Biochemist: The target is transcription elongation factor GreA from Dehalococcoides mccartyi: MVEKIPMTASGYKKLEDELSTLKVKRIDVIEEMRLAAMDKDMRENAPYHAAKEQRGQIEGRIKEIEHELKYADVSEYTDTNTSKVNMGSTVKLRDPKNGECCTYTLVSPKEIEPLKGKISASSPIGKAVFNRNKGEQIEIEVPSGTLQYIIEDISF

The starting antibody Fv, numbered sequentially along each of its heavy (HC) and light (LC) chains, is: VH: EVQLVQSGAEVKKPGESLKISCKGSGYTFTTYWIGWVRQMPGKGLEWMGYIWPVDEDTYYSPSFQGQVTISADKSISTAYLQWSSLKASDTAMYYCAKQRYTNQPFDYWGQGTLVTVSS VL: DIVMTQSPDSLAVSLGERATINCKSSQSVLYSGRNKNYLAWYQQKPGQPPKLLIYWASYRESGVPDRFSGSGSGTDFTLTISSLQAEDVAVYYCQQYQSTPYTFGQGTKVEIK

Predicted starting complex, target first:
Amino acid sequence: MVEKIPMTASGYKKLEDELSTLKVKRIDVIEEMRLAAMDKDMRENAPYHAAKEQRGQIEGRIKEIEHELKYADVSEYTDTNTSKVNMGSTVKLRDPKNGECCTYTLVSPKEIEPLKGKISASSPIGKAVFNRNKGEQIEIEVPSGTLQYIIEDISF
Amino acid sequence: EVQLVQSGAEVKKPGESLKISCKGSGYTFTTYWIGWVRQMPGKGLEWMGYIWPVDEDTYYSPSFQGQVTISADKSISTAYLQWSSLKASDTAMYYCAKQRYTNQPFDYWGQGTLVTVSS
Amino acid sequence: DIVMTQSPDSLAVSLGERATINCKSSQSVLYSGRNKNYLAWYQQKPGQPPKLLIYWASYRESGVPDRFSGSGSGTDFTLTISSLQAEDVAVYYCQQYQSTPYTFGQGTKVEIK
Repeated sequence: MVEKIPMTASGYKKLEDELSTLKVKRIDVIEEMRLAAMDKDMRENAPYHAAKEQRGQIEGRIKEIEHELKYADVSEYTDTNTSKVNMGSTVKLRDPKNGECCTYTLVSPKEIEPLKGKISASSPIGKAVFNRNKGEQIEIEVPSGTLQYIIEDISF
Repeated sequence: EVQLVQSGAEVKKPGESLKISCKGSGYTFTTYWIGWVRQMPGKGLEWMGYIWPVDEDTYYSPSFQGQVTISADKSISTAYLQWSSLKASDTAMYYCAKQRYTNQPFDYWGQGTLVTVSS
Repeated sequence: DIVMTQSPDSLAVSLGERATINCKSSQSVLYSGRNKNYLAWYQQKPGQPPKLLIYWASYRESGVPDRFSGSGSGTDFTLTISSLQAEDVAVYYCQQYQSTPYTFGQGTKVEIK
């Protein structure tokens, strides 16, 4: 089996929506190329060449999305099994020194909203918590040293 | 709202060709795997194979490789199961089913197409 | 090919009592990348297509009553109906989807005693 691509159900839906939009854009760009090609002087046809380049970018993105969806490994967003942190998990981290807590949700790259606590599995925090159990102490490497947290709760 | 609607029952003779259809609606047809499952009279379920409609990438169960053709027409959201020469042993109910994701099973099934092959 | 074997082939249970169906795979259906068992349970009533009950061995599909539960790991799996109802009379299939070809158990017919 080809390498699976982790994402959330929300991430899958966002990719589907982007794909739909791109397919509409592709139709428009193909028509722009057709209309521009009716110009008799193709050597100096800037609109044709601009549309051709745009089409290439759209086609490339469409193929990338289709590949990601074909091999998507989707986290269940209603998953009640919270033994380990996974895509779509919400984790509560407690600083053992002062008892302060912060909350993060692991999301696909398209869903990242750091100010709302939505982070990727590849972020420093995401890497530290991924596949860990409730109650584990984790270490996050930052330029100023190592931060320590305890996984207080995992929910979905 | 998600529906898989299959073509109607078929009565055929051995040696005849047949193509049955499965039309998906209420979801994005092209971005989900579609499988075919055989159920012989009074018997259990057998996975025949599945297809990715975008590029028609297809995998067949070894028991069905070379025996049937699975195809799709993404422009009309339809998958097909096809025989070039039917045998009496092909008499069965045939289901199409949508796979939710690669890490989950078939969540929606067609109503089934009964194929009867008799001399 | 992963062979799926169910037991018993048929089962008669009184209304309100527990029904237990076992499924054994010839190979592990655990996907280590997610630490999930890629095993499903389906219900098929006469004249109807199969209906998904359980995925990942123990996760109940939306709309499936709480009396249905799945358990097990690796190669040994169980579907439990905690309090059998009249509408639960059906044939139940396990299915692995860890690797192609996907394979089903032979089915277990559940009847009212």

Structural biologist: Every structure and binding effect here is a computed prediction, plausible perhaps, but never measured.

Biochemist: Should I expect HC Y32N + LC G33Q + LC R34S to boost binding?

Structural biologist: No, expect a decline. HC Y32 packs against GreA's Y12 and hydrogen-bonds to its E16; asparagine does neither. LC S34 gives up a salt bridge to GreA's D73 and bonds to its N86 instead, while LC Q33 meets its F130. The pose shifts and HC T31 loses its contacts too, but no single substitution can be blamed.

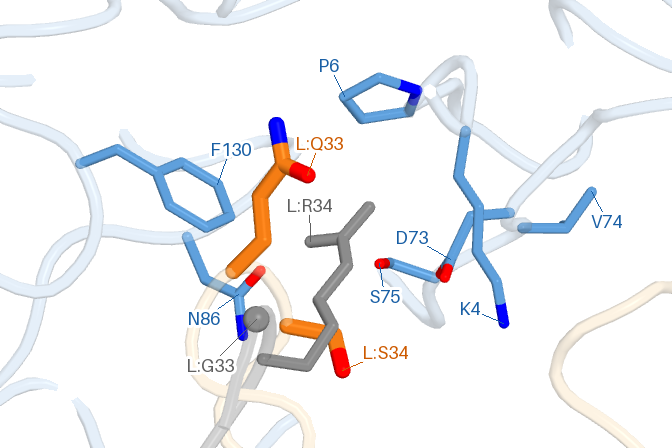
LC R34S + LC G33Q, with old side chains gray, new ones orange, and target residues including D73, N86 and F130 blue. Each close-up shows one of several predicted models, with close polar atoms joined by dashes; a bond that most other predictions lack is treated as absent in the text.

Biochemist: Does HC V54G + LC G33P + LC R34N weaken the interaction?

Structural biologist: No, it is predicted to tighten slightly, and this candidate becomes the reference. HC G54 loses valine's packing against GreA's E66. LC P33 grazes target F130, and LC N34 only brushes target D73 and N86, though LC Y38 now hydrogen-bonds to that aspartate. These mostly thinner contacts don't explain the gain.

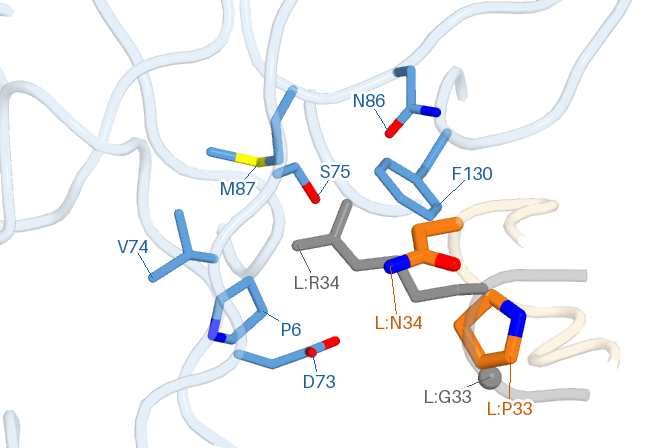
LC R34N + LC G33P beside target D73, N86 and F130.

Biochemist: So if I introduce HC N103D + LC P33G + LC N34R, does binding go down?

Structural biologist: Yes, predicted binding drops sharply, and no reliable pose emerges. HC N103 hydrogen-bonds to the backbone of GreA's A72 in the reference. Aspartate lacks that amide donor and may repel target D73, though the two LC reversions could also contribute.

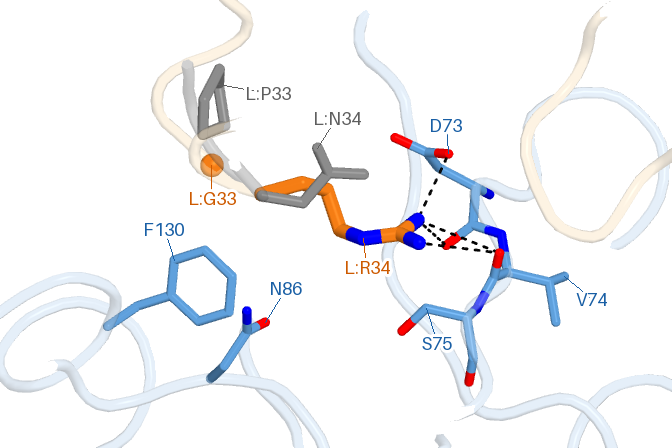
LC N34R + LC P33G with target D73, S75 and F130.

Biochemist: I'm deciding whether to order HC T30S + HC Q104H. Does it bind better or worse than the reference?

Structural biologist: Neither, it's predicted to be about the same, so the reference stays. HC S30 loses threonine's hydrogen bond to GreA's K23, while HC H104 bonds to the backbone of target V74, a residue glutamine hardly reaches. The two may offset each other.

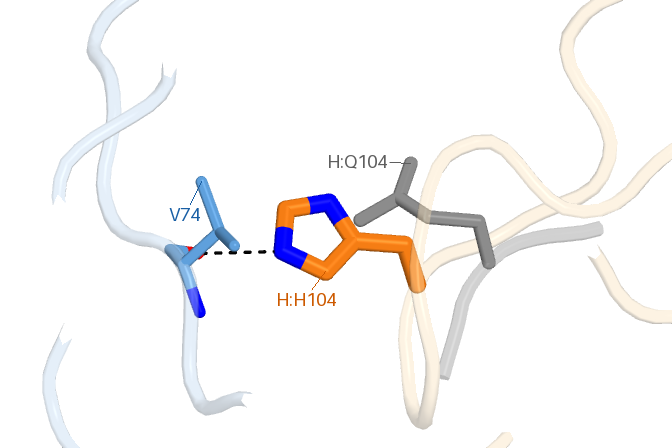
HC Q104H beside target V74.

Biochemist: Does HC Y101V + LC Y59K favour binding or disfavour it?

Structural biologist: The prediction disfavours it. HC Y101 rests against both Y12 and V74 of GreA, whereas the shorter valine reaches only V74. LC K59 adds a salt bridge to target E76 from a previously idle position, so I infer that the lost ring matters more than the added charge.

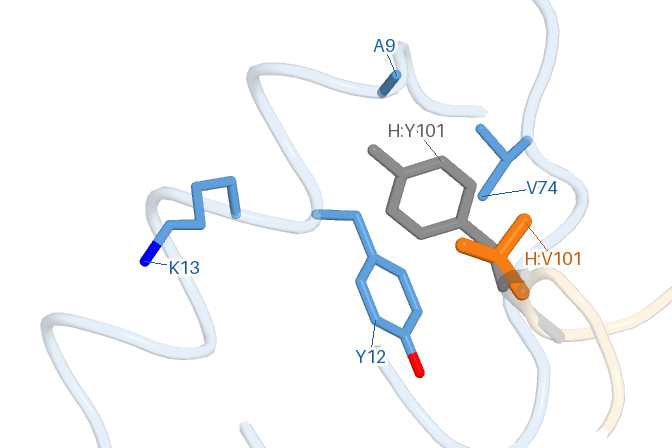
HC Y101V with target Y12 and V74.

Biochemist: Should I expect a boost from HC D55T + HC Q104Y?

Structural biologist: No, expect essentially no change. HC T55 trades the salt bridge to GreA's K70 for packing against its E66. HC Y104 bonds to the backbone of target V74 and lies against target E76, which may compensate. Neither substitution is kept.

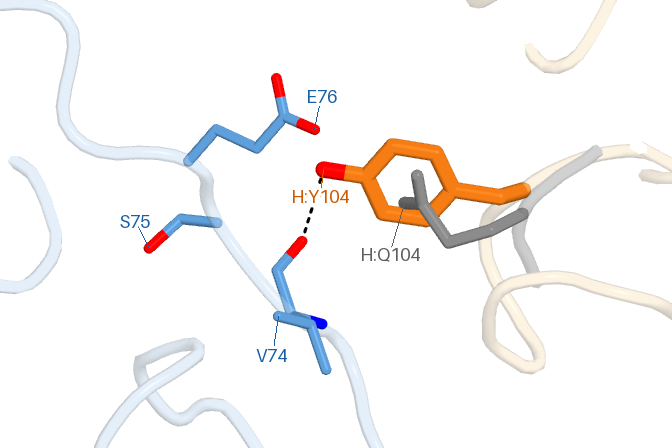
HC Q104Y alongside target V74, S75 and E76.

Biochemist: Does LC P33G + LC N34R + LC Y38S weaken the interaction?

Structural biologist: Yes, the modelled interaction is far weaker, with no trustworthy pose to inspect. Serine is probably too short to keep LC Y38's hydrogen bond to GreA's D73. However, both candidates with these two LC reversions fare badly, so I can't single out the tyrosine.

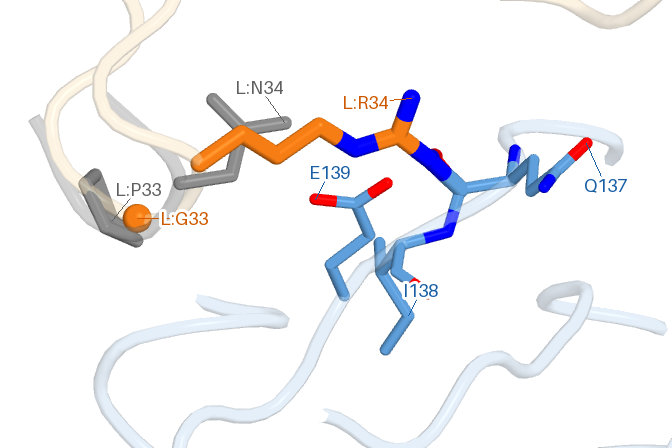
LC N34R + LC P33G, with the old binder laid onto the new pose near target Q137, I138 and E139.

Biochemist: If I introduce HC T102S + HC Q104R, does binding go down?

Structural biologist: No, it's predicted to go up, making this the new reference. HC T102 bonds to the backbone of GreA's L69; the smaller serine bonds instead to its K4 and the backbone of its K70, still packing against its Y71. HC R104 reaches further than glutamine, bonding to the target's V74 backbone and forming a salt bridge with its E76. An exposed, acidic stretch plausibly suits arginine, but the credit belongs to the pair.

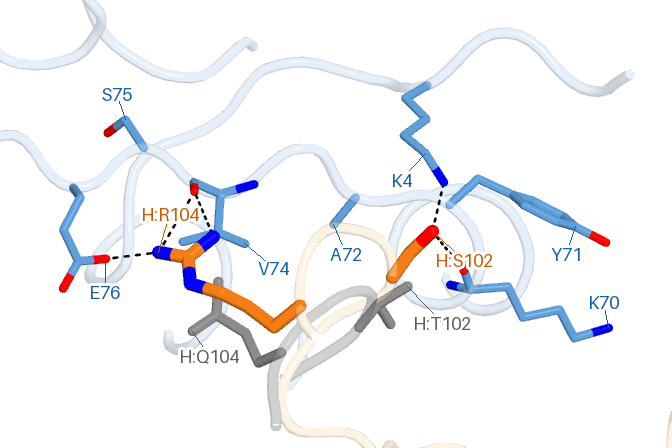
HC T102S + HC Q104R among target K4, K70, Y71, V74 and E76.

Biochemist: Is LC Q98D worth ordering? Does it bind better or worse than the reference?

Structural biologist: Neither, the prediction is about level, and it isn't carried forward. Glutamine and aspartate both just skim GreA's M1. Elsewhere, the salt bridge to target E76 passes from HC R104 to HC R100.

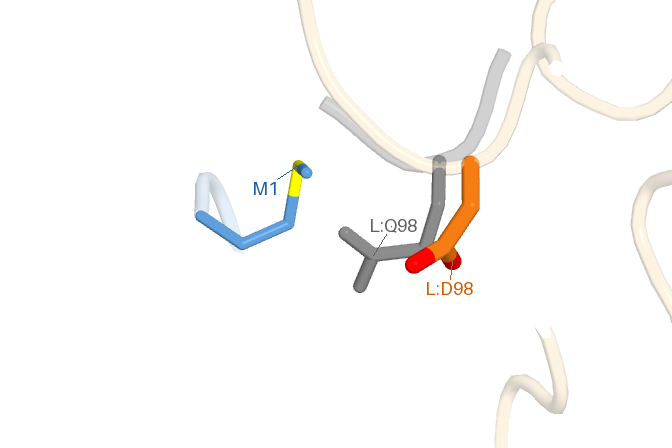
LC Q98D near target M1.

Biochemist: Does HC D55I + HC S102T favour binding or disfavour it?

Structural biologist: It strongly disfavours predicted binding. Isoleucine packs against GreA's E66 but cannot keep the salt bridge to its K70. HC T102 packs along target K70 to A72 without serine's hydrogen bonds, and HC W33 loses its bond to the target backbone. Packing seems a poor replacement for these polar contacts, although the HC D55T candidate loses the same salt bridge without an overall penalty.

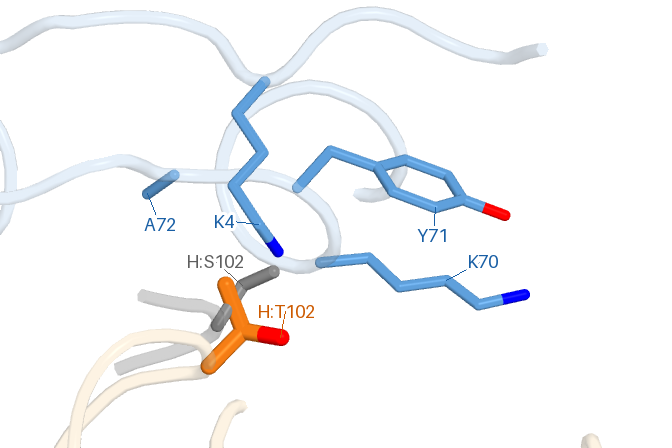
HC S102T with target K4, K70, Y71 and A72.

Biochemist: Should I expect LC Q98Y to boost binding?

Structural biologist: Yes, a boost is predicted, and this becomes the reference. Tyrosine packs against GreA's M1, which glutamine scarcely meets. A broad ring probably offers methionine a nonpolar surface that neither glutamine nor aspartate supplies.

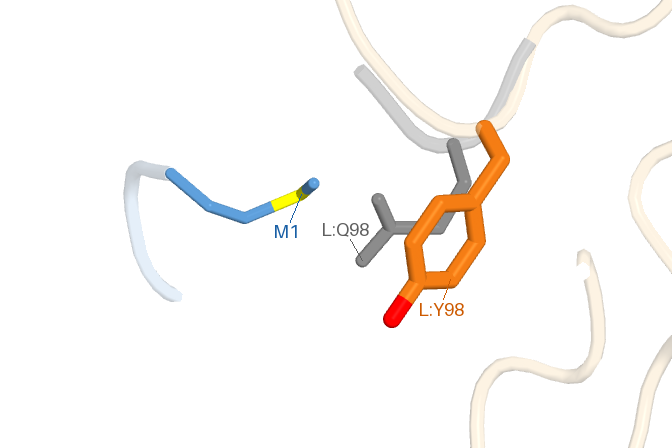
LC Q98Y near target M1.

Biochemist: Does HC W52V weaken the interaction?

Structural biologist: Yes, it's expected to weaken it greatly. The tryptophan hydrogen-bonds to GreA's E66 and covers its L69 and K70; valine retains only the lysine contact. HC T31 and HC Y32 also lose contacts, suggesting that the large ring helps seat the neighbouring loop.

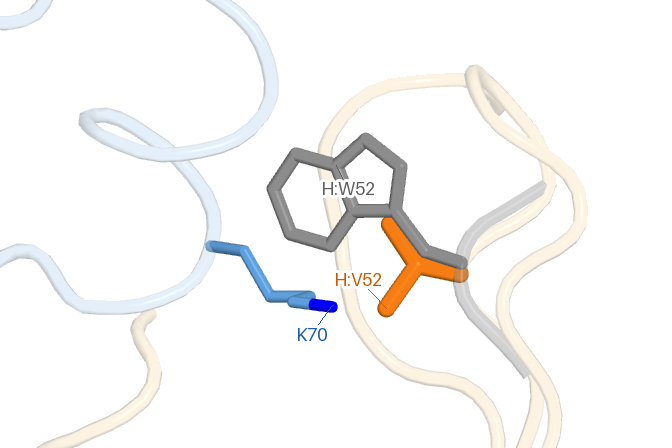
HC W52V by target K70, with the old binder laid onto the new pose.

Biochemist: So with HC Y32V + HC Y101L + HC N103Y, does binding go down?

Structural biologist: Yes, computed binding drops steeply. HC V32 loses GreA's Y12 and E16, while HC L101 still packs against its Y12 and V74. HC Y103 replaces hydrogen bonds to target D73 and V74 with broader packing. The pose shifts and HC T31 loses its hydrogen bonds. Lost polar anchoring is a likely cause, but the three effects can't be separated.

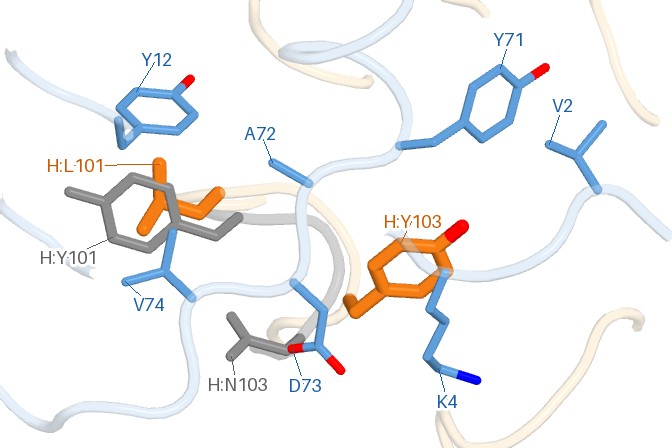
HC N103Y + HC Y101L near target K4, Y12, D73 and V74, with the old binder laid onto the new pose.

Biochemist: I'm considering ordering LC S32A. Does it bind better or worse than the reference?

Structural biologist: Far worse in the prediction, which places the binder differently. Neither serine nor alanine makes a consistent target contact, so the contacts don't explain it.

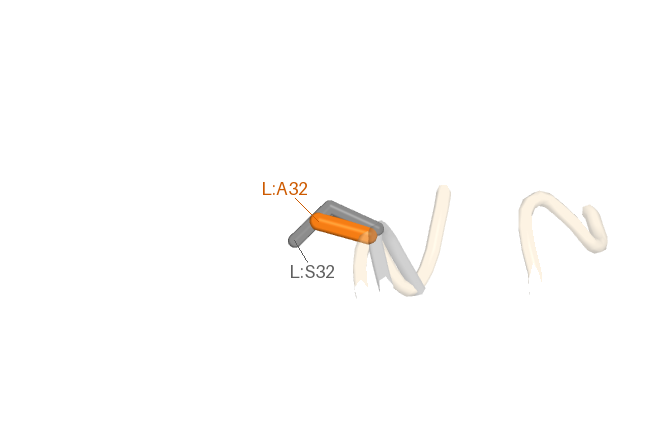
LC S32A, with the old binder laid onto the new pose and no target residue close enough to draw.

Biochemist: Which candidate is best overall?

Structural biologist: The one carrying HC V54G + HC T102S + HC Q104R + LC G33P + LC R34N + LC Q98Y. Its interface is confidently modelled, and it is predicted to bind far better than the start.

Its sequence is: VH: EVQLVQSGAEVKKPGESLKISCKGSGYTFTTYWIGWVRQMPGKGLEWMGYIWPGDEDTYYSPSFQGQVTISADKSISTAYLQWSSLKASDTAMYYCAKQRYSNRPFDYWGQGTLVTVSS VL: DIVMTQSPDSLAVSLGERATINCKSSQSVLYSPNNKNYLAWYQQKPGQPPKLLIYWASYRESGVPDRFSGSGSGTDFTLTISSLQAEDVAVYYCQQYYSTPYTFGQGTKVEIK

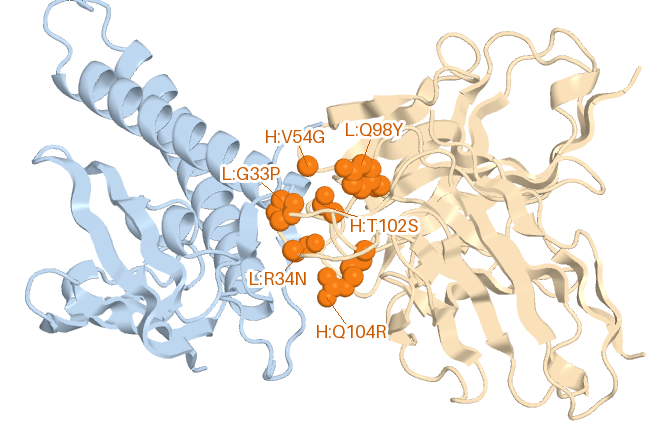
The whole final complex, with the target pale blue, the binder pale orange and side chains that differ from the start as orange spheres.

Biochemist: What does this target want from a binder?

Structural biologist: The predictions favour aromatics against GreA's helices: HC Y32 and HC Y101 at its Y12, and HC W33 and HC W52 at its K70. HC D55 and HC D57 match that lysine's charge, and HC T31 supplies a hydroxyl for target E16.

Around the target's strand, they favour hydrogen bonding: a small HC S102 by its K4 and Y71, neutral amides at HC N103 and LC N34 for its D73, and a long HC R104 for its V74 backbone. Near GreA's N terminus they favour tyrosines, with LC Y98 on its M1, and LC Y31 and LC Y38 at its K4.

Single substitutions argue against shrinking HC W52 to valine or changing LC S32 to alanine. Less certainly, combined ones argue against removing the interface tyrosines, putting an acid or a bulky ring at HC 103, pairing HC I55 with HC T102, or reverting LC P33 and LC N34.